The target is a bacterial antitoxin of the HicB family, part of a type II toxin-antitoxin system, and the sequence used may represent a single domain. The site combines the face of a helix with neighbouring loops, and the binder is a nanobody. All structures and effects on binding described here come from computational prediction, not from experiment.

Target sequence: MRESDRYVKVVSWSEEDGCYVGMAPGLFSGGCHGDDQQAVFDELVQIVEEWIAHFNSRGEPLPPPTSGRIEQLLHLPAAE

Starting nanobody: EVQLVESGGGLVQAGGSLRLSCVASGIIFNMKPMAWYRQPPGNERDWVATIVSRAFLWADSVKGRFTVSRDNAKNTLYLQMNSLEPEDTATYYCWDSKQEIWGQGTLVTVSS

Folding the sequences together gives this model.
């Protein structure tokens, strides 16, 4: 289990941009984008790993883990 | 070997705008964490913003006024500074966290 597994990664279609966008709510703003959904997710995984390394290199604590909290992070109503 | 060269600094009146550039040599730029820092006169360097690919965070003091971006074809990182205030006066540095190197800095002076 990698530290990056503790952070939710989201890839979705953006009608405004006409491409897939990858984001990590609670970890950073923006992300990555592209025309291939799987490639966007692979790039997003790499971005999260580099970001965690960045926090560590600054001696900063990591943001709170987001895995298991996606409904709260996206402010979604409970399913059904 | 990596070198960072900042440019675009200068004297500007409060409320004005400047665009800083940081040109990196000889490395894969897209996934490398790059940051902007600034050192106000007589103070320590303060973090301004960090970018990896198109993912970014900003210091609260510049949120909404500064925009960070990159042009991978030119190995260039940009800092667009709008609504400048006298408190933004500082030497601005580009930082490569992987190589732990700084650029030489570019001075921004904001007058009232």

Residues are numbered sequentially along each chain, without an antibody numbering scheme. In the starting model, the binder's CDR2 loop runs beside target residues S29 to H33 and also meets the helix around I47 and W51. Each candidate is built on and compared with the reference, meaning the best design so far. Mutations are always in the binder.

## Candidate 1

L57->F is predicted to be strongly deleterious. In the reference, binder L57 in CDR2 rests against W51 and F55 of the target helix. With phenylalanine, the model cannot place the binder reliably. A rigid ring may fit these aromatic neighbours less well than the smaller, branched leucine.

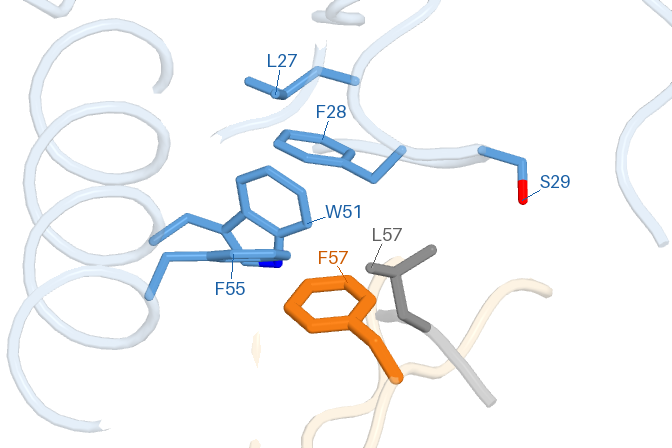
L57->F near target W51 and F55, with the old side chain in gray, the new one in orange and target residues in blue. Here and below, any dashes link polar atoms that lie close in one sampled model; some don't hold up in repeat predictions, and the text doesn't count them.

## Candidate 2

P33->H + R54->N underperforms in silico. Binder P33 in CDR1 originally touches target E50, while binder R54 in CDR2 pairs its backbone with target G31 and both packs against and hydrogen-bonds to target H33. No dependable complex emerges for the variant. Removing proline could loosen CDR1, but the effects of the two mutations cannot be separated.

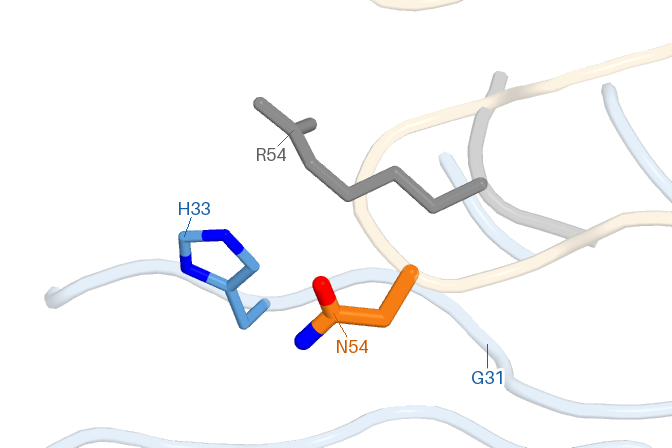
R54->N beside target G31 and H33.

## Candidate 3

For M31->N + F56->T, the predicted effect is negative. Binder M31 in CDR1 lies against target E43, Q46 and I47, and binder F56 in CDR2 covers target S29 while hydrogen-bonding to it through the backbone. Both become smaller and more polar, and the binding geometry turns uncertain. Lost nonpolar surface at either position could be responsible.

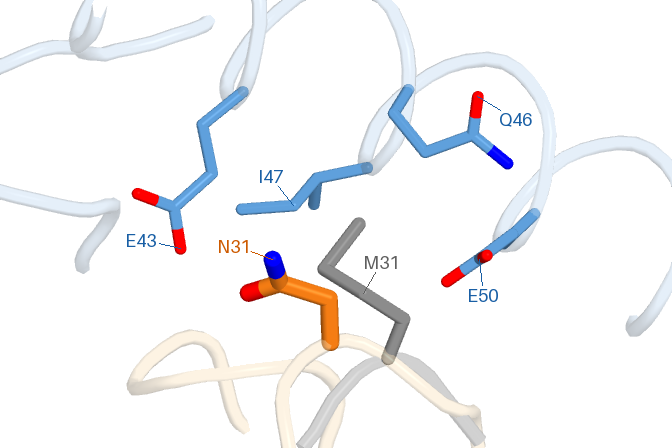
M31->N near target E43, Q46, I47 and E50.

## Candidate 4

F56->L is predicted to diminish binding sharply. Leucine is hydrophobic and could in principle make the same backbone bond to target S29, yet the model finds no convincing arrangement. This suggests that the flat ring of phenylalanine, which can lie along the target loop, supplies something that hydrophobicity alone does not.

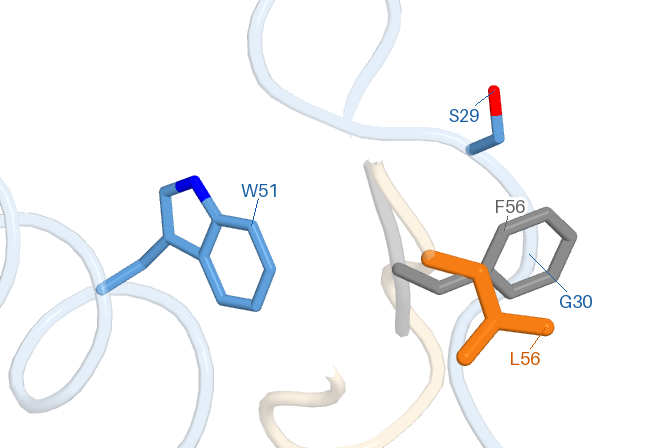
F56->L laid onto the earlier design's pose, near target S29, G30 and W51.

## Candidate 5

F56->Y is predicted to be neutral. Tyrosine preserves both the backbone hydrogen bond and the packing with target S29, and its hydroxyl gains no evident partner. The rings appear interchangeable here, and the starting design remains the reference.

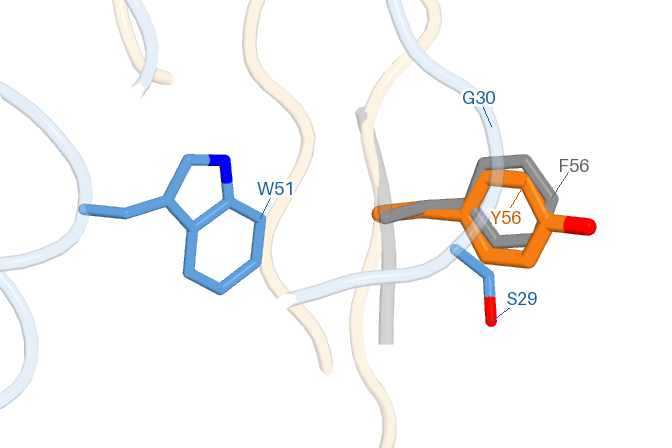
F56->Y with target S29, G30 and W51.

## Candidate 6

With F56->A, the design underperforms in silico. Alanine removes the ring that covered target S29, and no reliable pose remains, again consistent with a need for an aromatic side chain. The contacts do not explain why the penalty is milder than for leucine.

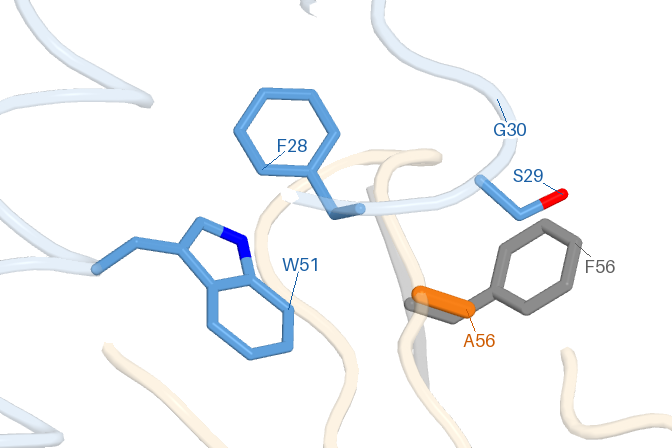
F56->A near target F28, S29, G30 and W51.

## Candidate 7

A55->K has a large negative predicted effect. Binder A55 in CDR2 sets its methyl group against target F28 and W51 and bonds through its backbone to target G31. The lysine variant cannot be positioned with confidence. A long, charged side chain is probably hard to accommodate in this nonpolar spot between loop and helix.

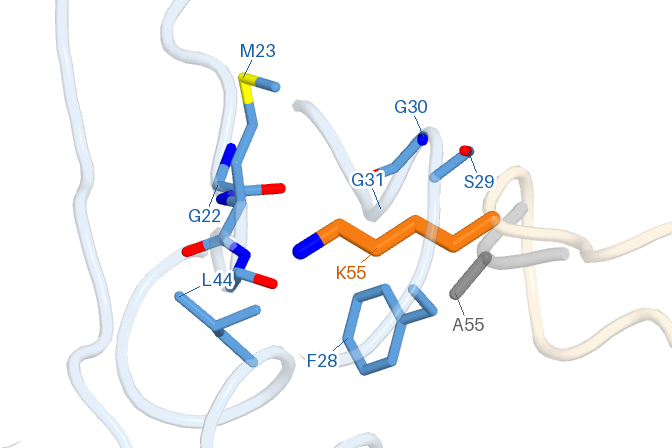
A55->K laid onto the earlier design's pose, with target residues including F28, S29, G30, G31 and L44.

## Candidate 8

L57->Y is predicted to be deleterious, though less so than phenylalanine. Leucine's packing against target W51 and F55 again gives way to an ill-defined complex. Both aromatic substitutions point to a preference for the more compact aliphatic side chain.

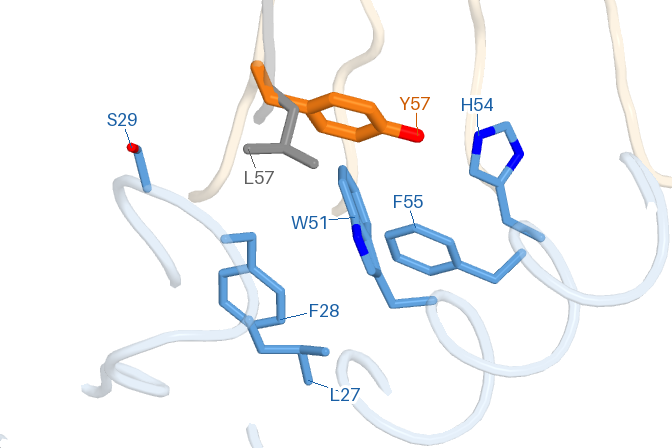
L57->Y laid onto the earlier design's pose, near target F28, W51, H54 and F55.

## Candidate 9

R54->G is predicted to boost binding. Glycine gives up arginine's contacts with target H33 but retains the backbone hydrogen bond to target G31. Elsewhere, binder K32 in CDR1 packs against target E50 and takes over the salt bridge to it from binder K98 in CDR3.

The arginine side chain thus seems dispensable. Glycine's conformational freedom may help CDR2 settle beside the target loop, although the new partner for E50 could also contribute. This candidate becomes the reference.

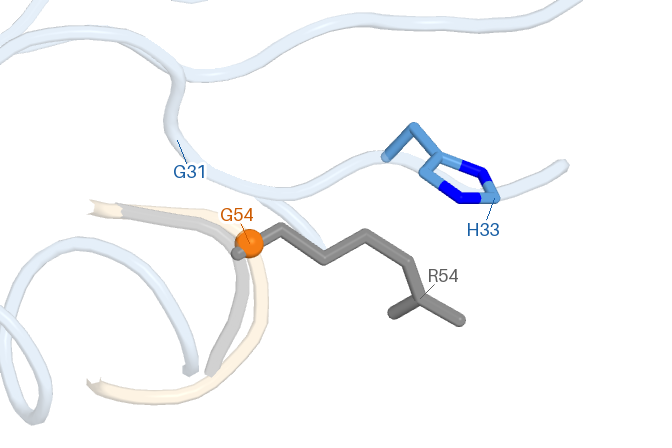
R54->G beside target G31 and H33.

## Candidate 10

F56->Y, now on the design carrying G54, leaves predicted binding essentially unchanged. Tyrosine maintains phenylalanine's interactions with target S29 and also reaches target G30. The added contact brings no clear advantage, so the mutation is not retained from this candidate.

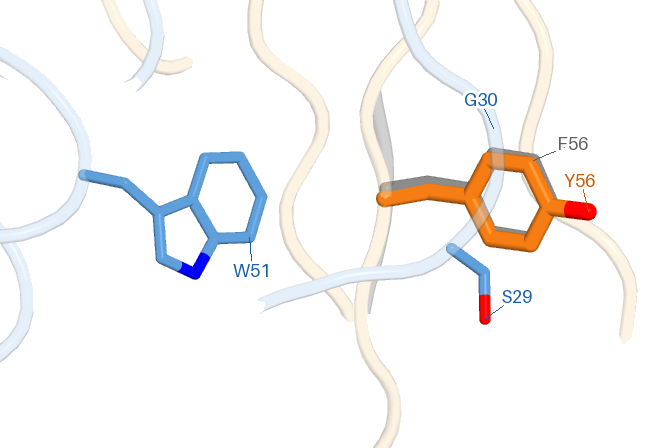
F56->Y alongside target S29, G30 and W51.

## Candidate 11

A55->N is predicted to be highly deleterious. In the current reference, alanine touches target F28 and bonds to the backbone of target G31, whereas asparagine yields no trustworthy placement. As with lysine, the likely difficulty is a larger, polar group in a confined nonpolar space, where it would shed water with little compensation.

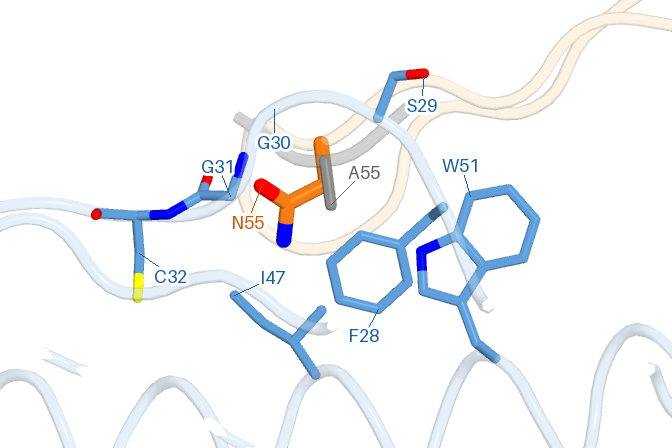
A55->N laid onto the earlier design's pose, near target F28, G31, I47 and W51.

## Candidate 12

S53->K + F56->Y outperforms the reference in silico. Binder S53 in CDR2 hydrogen-bonds to target E43 and touches I47. Lysine packs against both and replaces the hydrogen bond with a salt bridge, while binder Y56 keeps the interactions with target S29 and extends to G30.

Since F56->Y alone is neutral on this same reference, lysine is the probable source of the gain, though it is not tested separately. Its hydrocarbon stem suits I47 and its positive tip suits E43. Both mutations are carried forward.

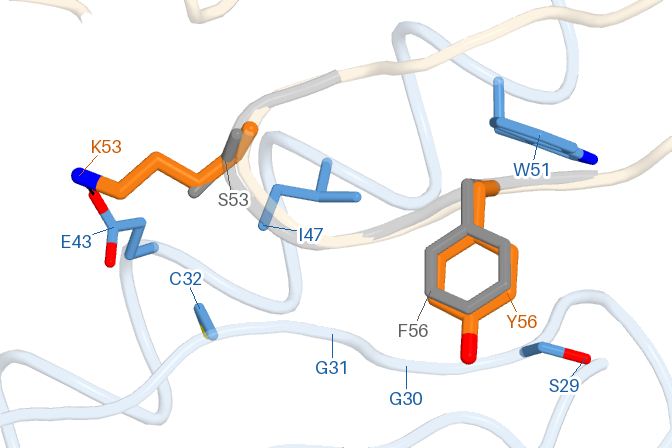
S53->K + F56->Y with target residues including S29, G30, E43 and I47.

## Candidate 13

The predicted effect of K32->R + G54->V is strongly negative. In the reference, binder K32 packs against and forms a salt bridge with target E50, and binder G54 pairs with the backbone of target G31. The variant has no well-defined pose. Arginine conserves the charge but alters its geometry, and branched valine restricts the backbone, so either could be the cause.

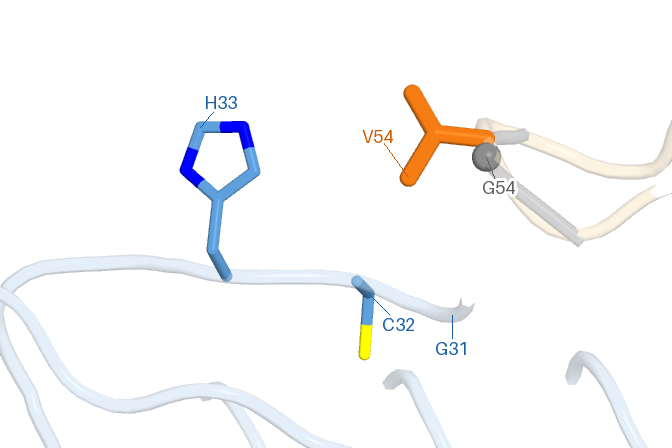
G54->V near target G31, C32 and H33.

## Candidate 14

M31->Y is predicted to diminish binding. Methionine spans target E43, Q46 and I47, whereas tyrosine engages only E43, through packing and a hydrogen bond. Binder K32 loses its hold on target E50, with binder K98 resuming the salt bridge, and binder W95 gains contact with target R58. The new interactions apparently do not make up for those lost along the helix.

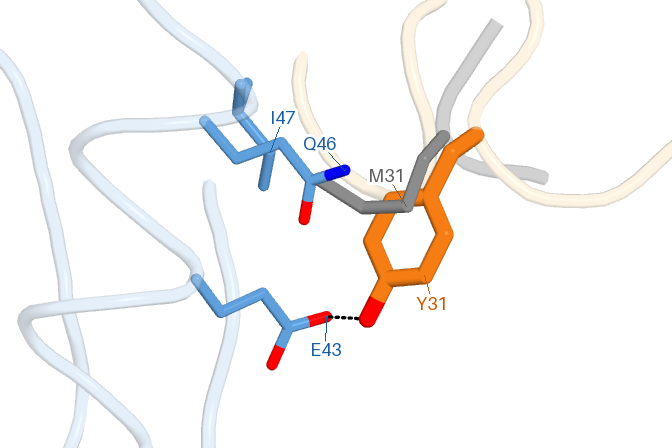
M31->Y against target E43, Q46 and I47.

## Candidate 15

V52->Y is predicted to be beneficial. Valine at this CDR2 position touches target I47 and W51. Tyrosine keeps those contacts, extends over Q46 and E50, and hydrogen-bonds to Q46. In CDR3, binder W95 now meets target R58, and binder S97 hydrogen-bonds to target H54.

Binder M31 meanwhile loses contact with target E43, Q46 and I47, so tyrosine appears to take over part of its role. A broad ring with a polar tip plausibly matches this mixed helical surface. The candidate becomes the new reference.

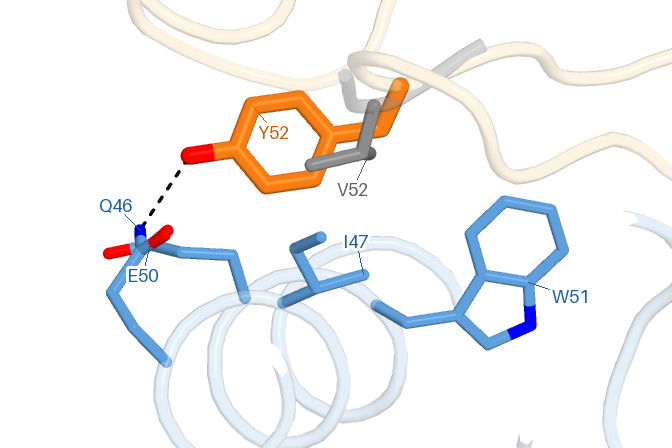
V52->Y against target Q46, I47, E50 and W51.

## Candidate 16

Y52->R underperforms by a wide margin in silico. Tyrosine's coverage of the target helix from Q46 to W51 is replaced by an uncertain binding mode. Although arginine might seem suited to nearby target E50, both valine and tyrosine fare better, suggesting that this position needs nonpolar packing on I47 and W51 more than a charge.

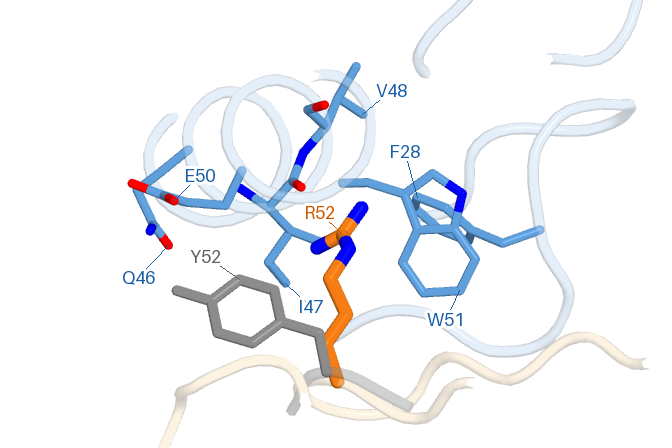
Y52->R laid onto the earlier design's pose, near target Q46, I47, E50 and W51.

## Candidate 17

K32->Y + A55->Y is predicted to diminish binding greatly. Binder Y32 makes no persistent contact, forfeiting lysine's salt bridge to target E50. Binder Y55 reaches beyond alanine's partners, target F28 and W51, to pack on G22, G30, G31, C32, L44 and I47 and hydrogen-bond to the backbone of G22 and C32.

The surrounding interface shifts. Binder Y52 gains a hydrogen bond to target E50, and binder L57 and W95 meet target F55 and H54, respectively. However, binder P33 leaves target E50, binder W47 leaves target E60, and binder T50 loses its hydrogen bond to target H54. More extensive contact at one position therefore need not improve a design, though neither mutation can be blamed individually.

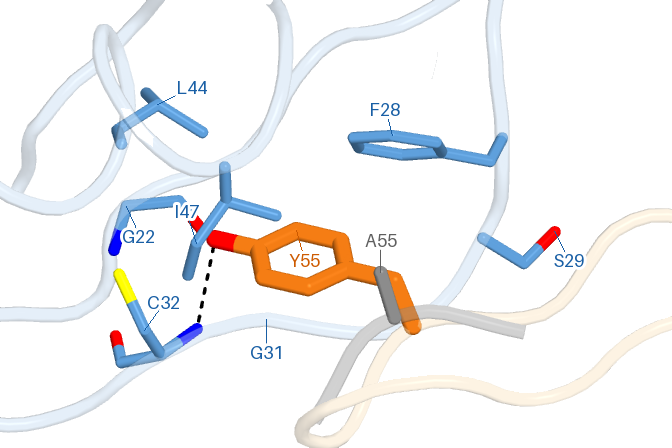
A55->Y among target G22, F28, G31, C32, L44 and I47.

## Candidate 18

For W95->H, the predicted effect is large and negative. Histidine at this CDR3 position still packs on target R58, as tryptophan does, and adds a hydrogen bond to it. Binder S97 also contacts R58, while the salt bridge to target E50 passes from binder K32 to K98. Tryptophan's larger ring may be a better surface for arginine, but the contacts alone do not account for the size of the drop.

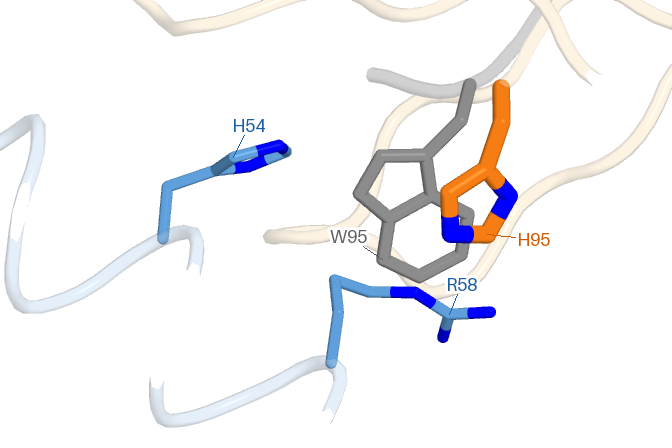
W95->H near target H54 and R58.

## Final design and site preferences

The best design is candidate 15, which carries V52->Y + S53->K + R54->G + F56->Y, all in CDR2. It far outperforms the starting nanobody in silico, and its interface is modelled with moderate confidence.

Final nanobody: EVQLVESGGGLVQAGGSLRLSCVASGIIFNMKPMAWYRQPPGNERDWVATIYKGAYLWADSVKGRFTVSRDNAKNTLYLQMNSLEPEDTATYYCWDSKQEIWGQGTLVTVSS

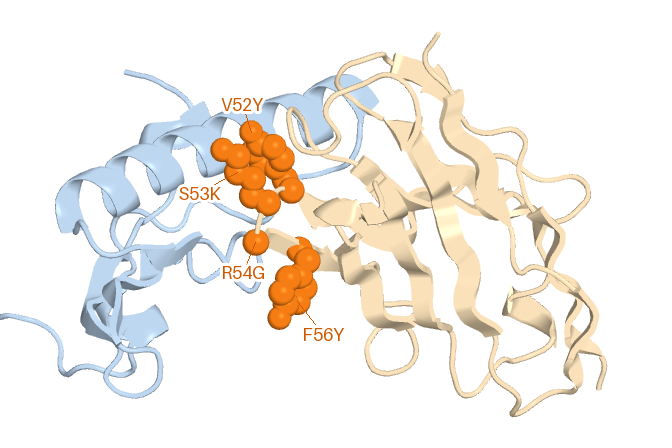
The final complex, with the target in pale blue, the binder in pale orange and side chains that differ from the start as orange spheres.

The predictions favor a CDR2 that pairs with the target loop through its backbone while packing against the helix. On the loop side, this means glycine at binder position 54 opposite target G31, alanine at 55 against target F28 and W51, and phenylalanine or tyrosine at 56 over target S29. On the helix, they favor tyrosine at binder position 52 across target Q46, I47, E50 and W51, and leucine at 57 against W51.

Binder K53 and K32 complement target E43 and E50, and designs in which K32 loses its salt bridge fare worse, although other changes accompany that loss. Farther along the helix, the predictions favor tryptophan at binder position 95 against target R58. Binder Y37 and W102 also meet R58, and binder T50 and S97 hydrogen-bond to target H54, but these positions are not varied.

The predictions argue against larger polar or charged residues at binder position 55, non-aromatic residues at 56, aromatic rings at 57, arginine at 52, tyrosine at 31 and histidine at 95.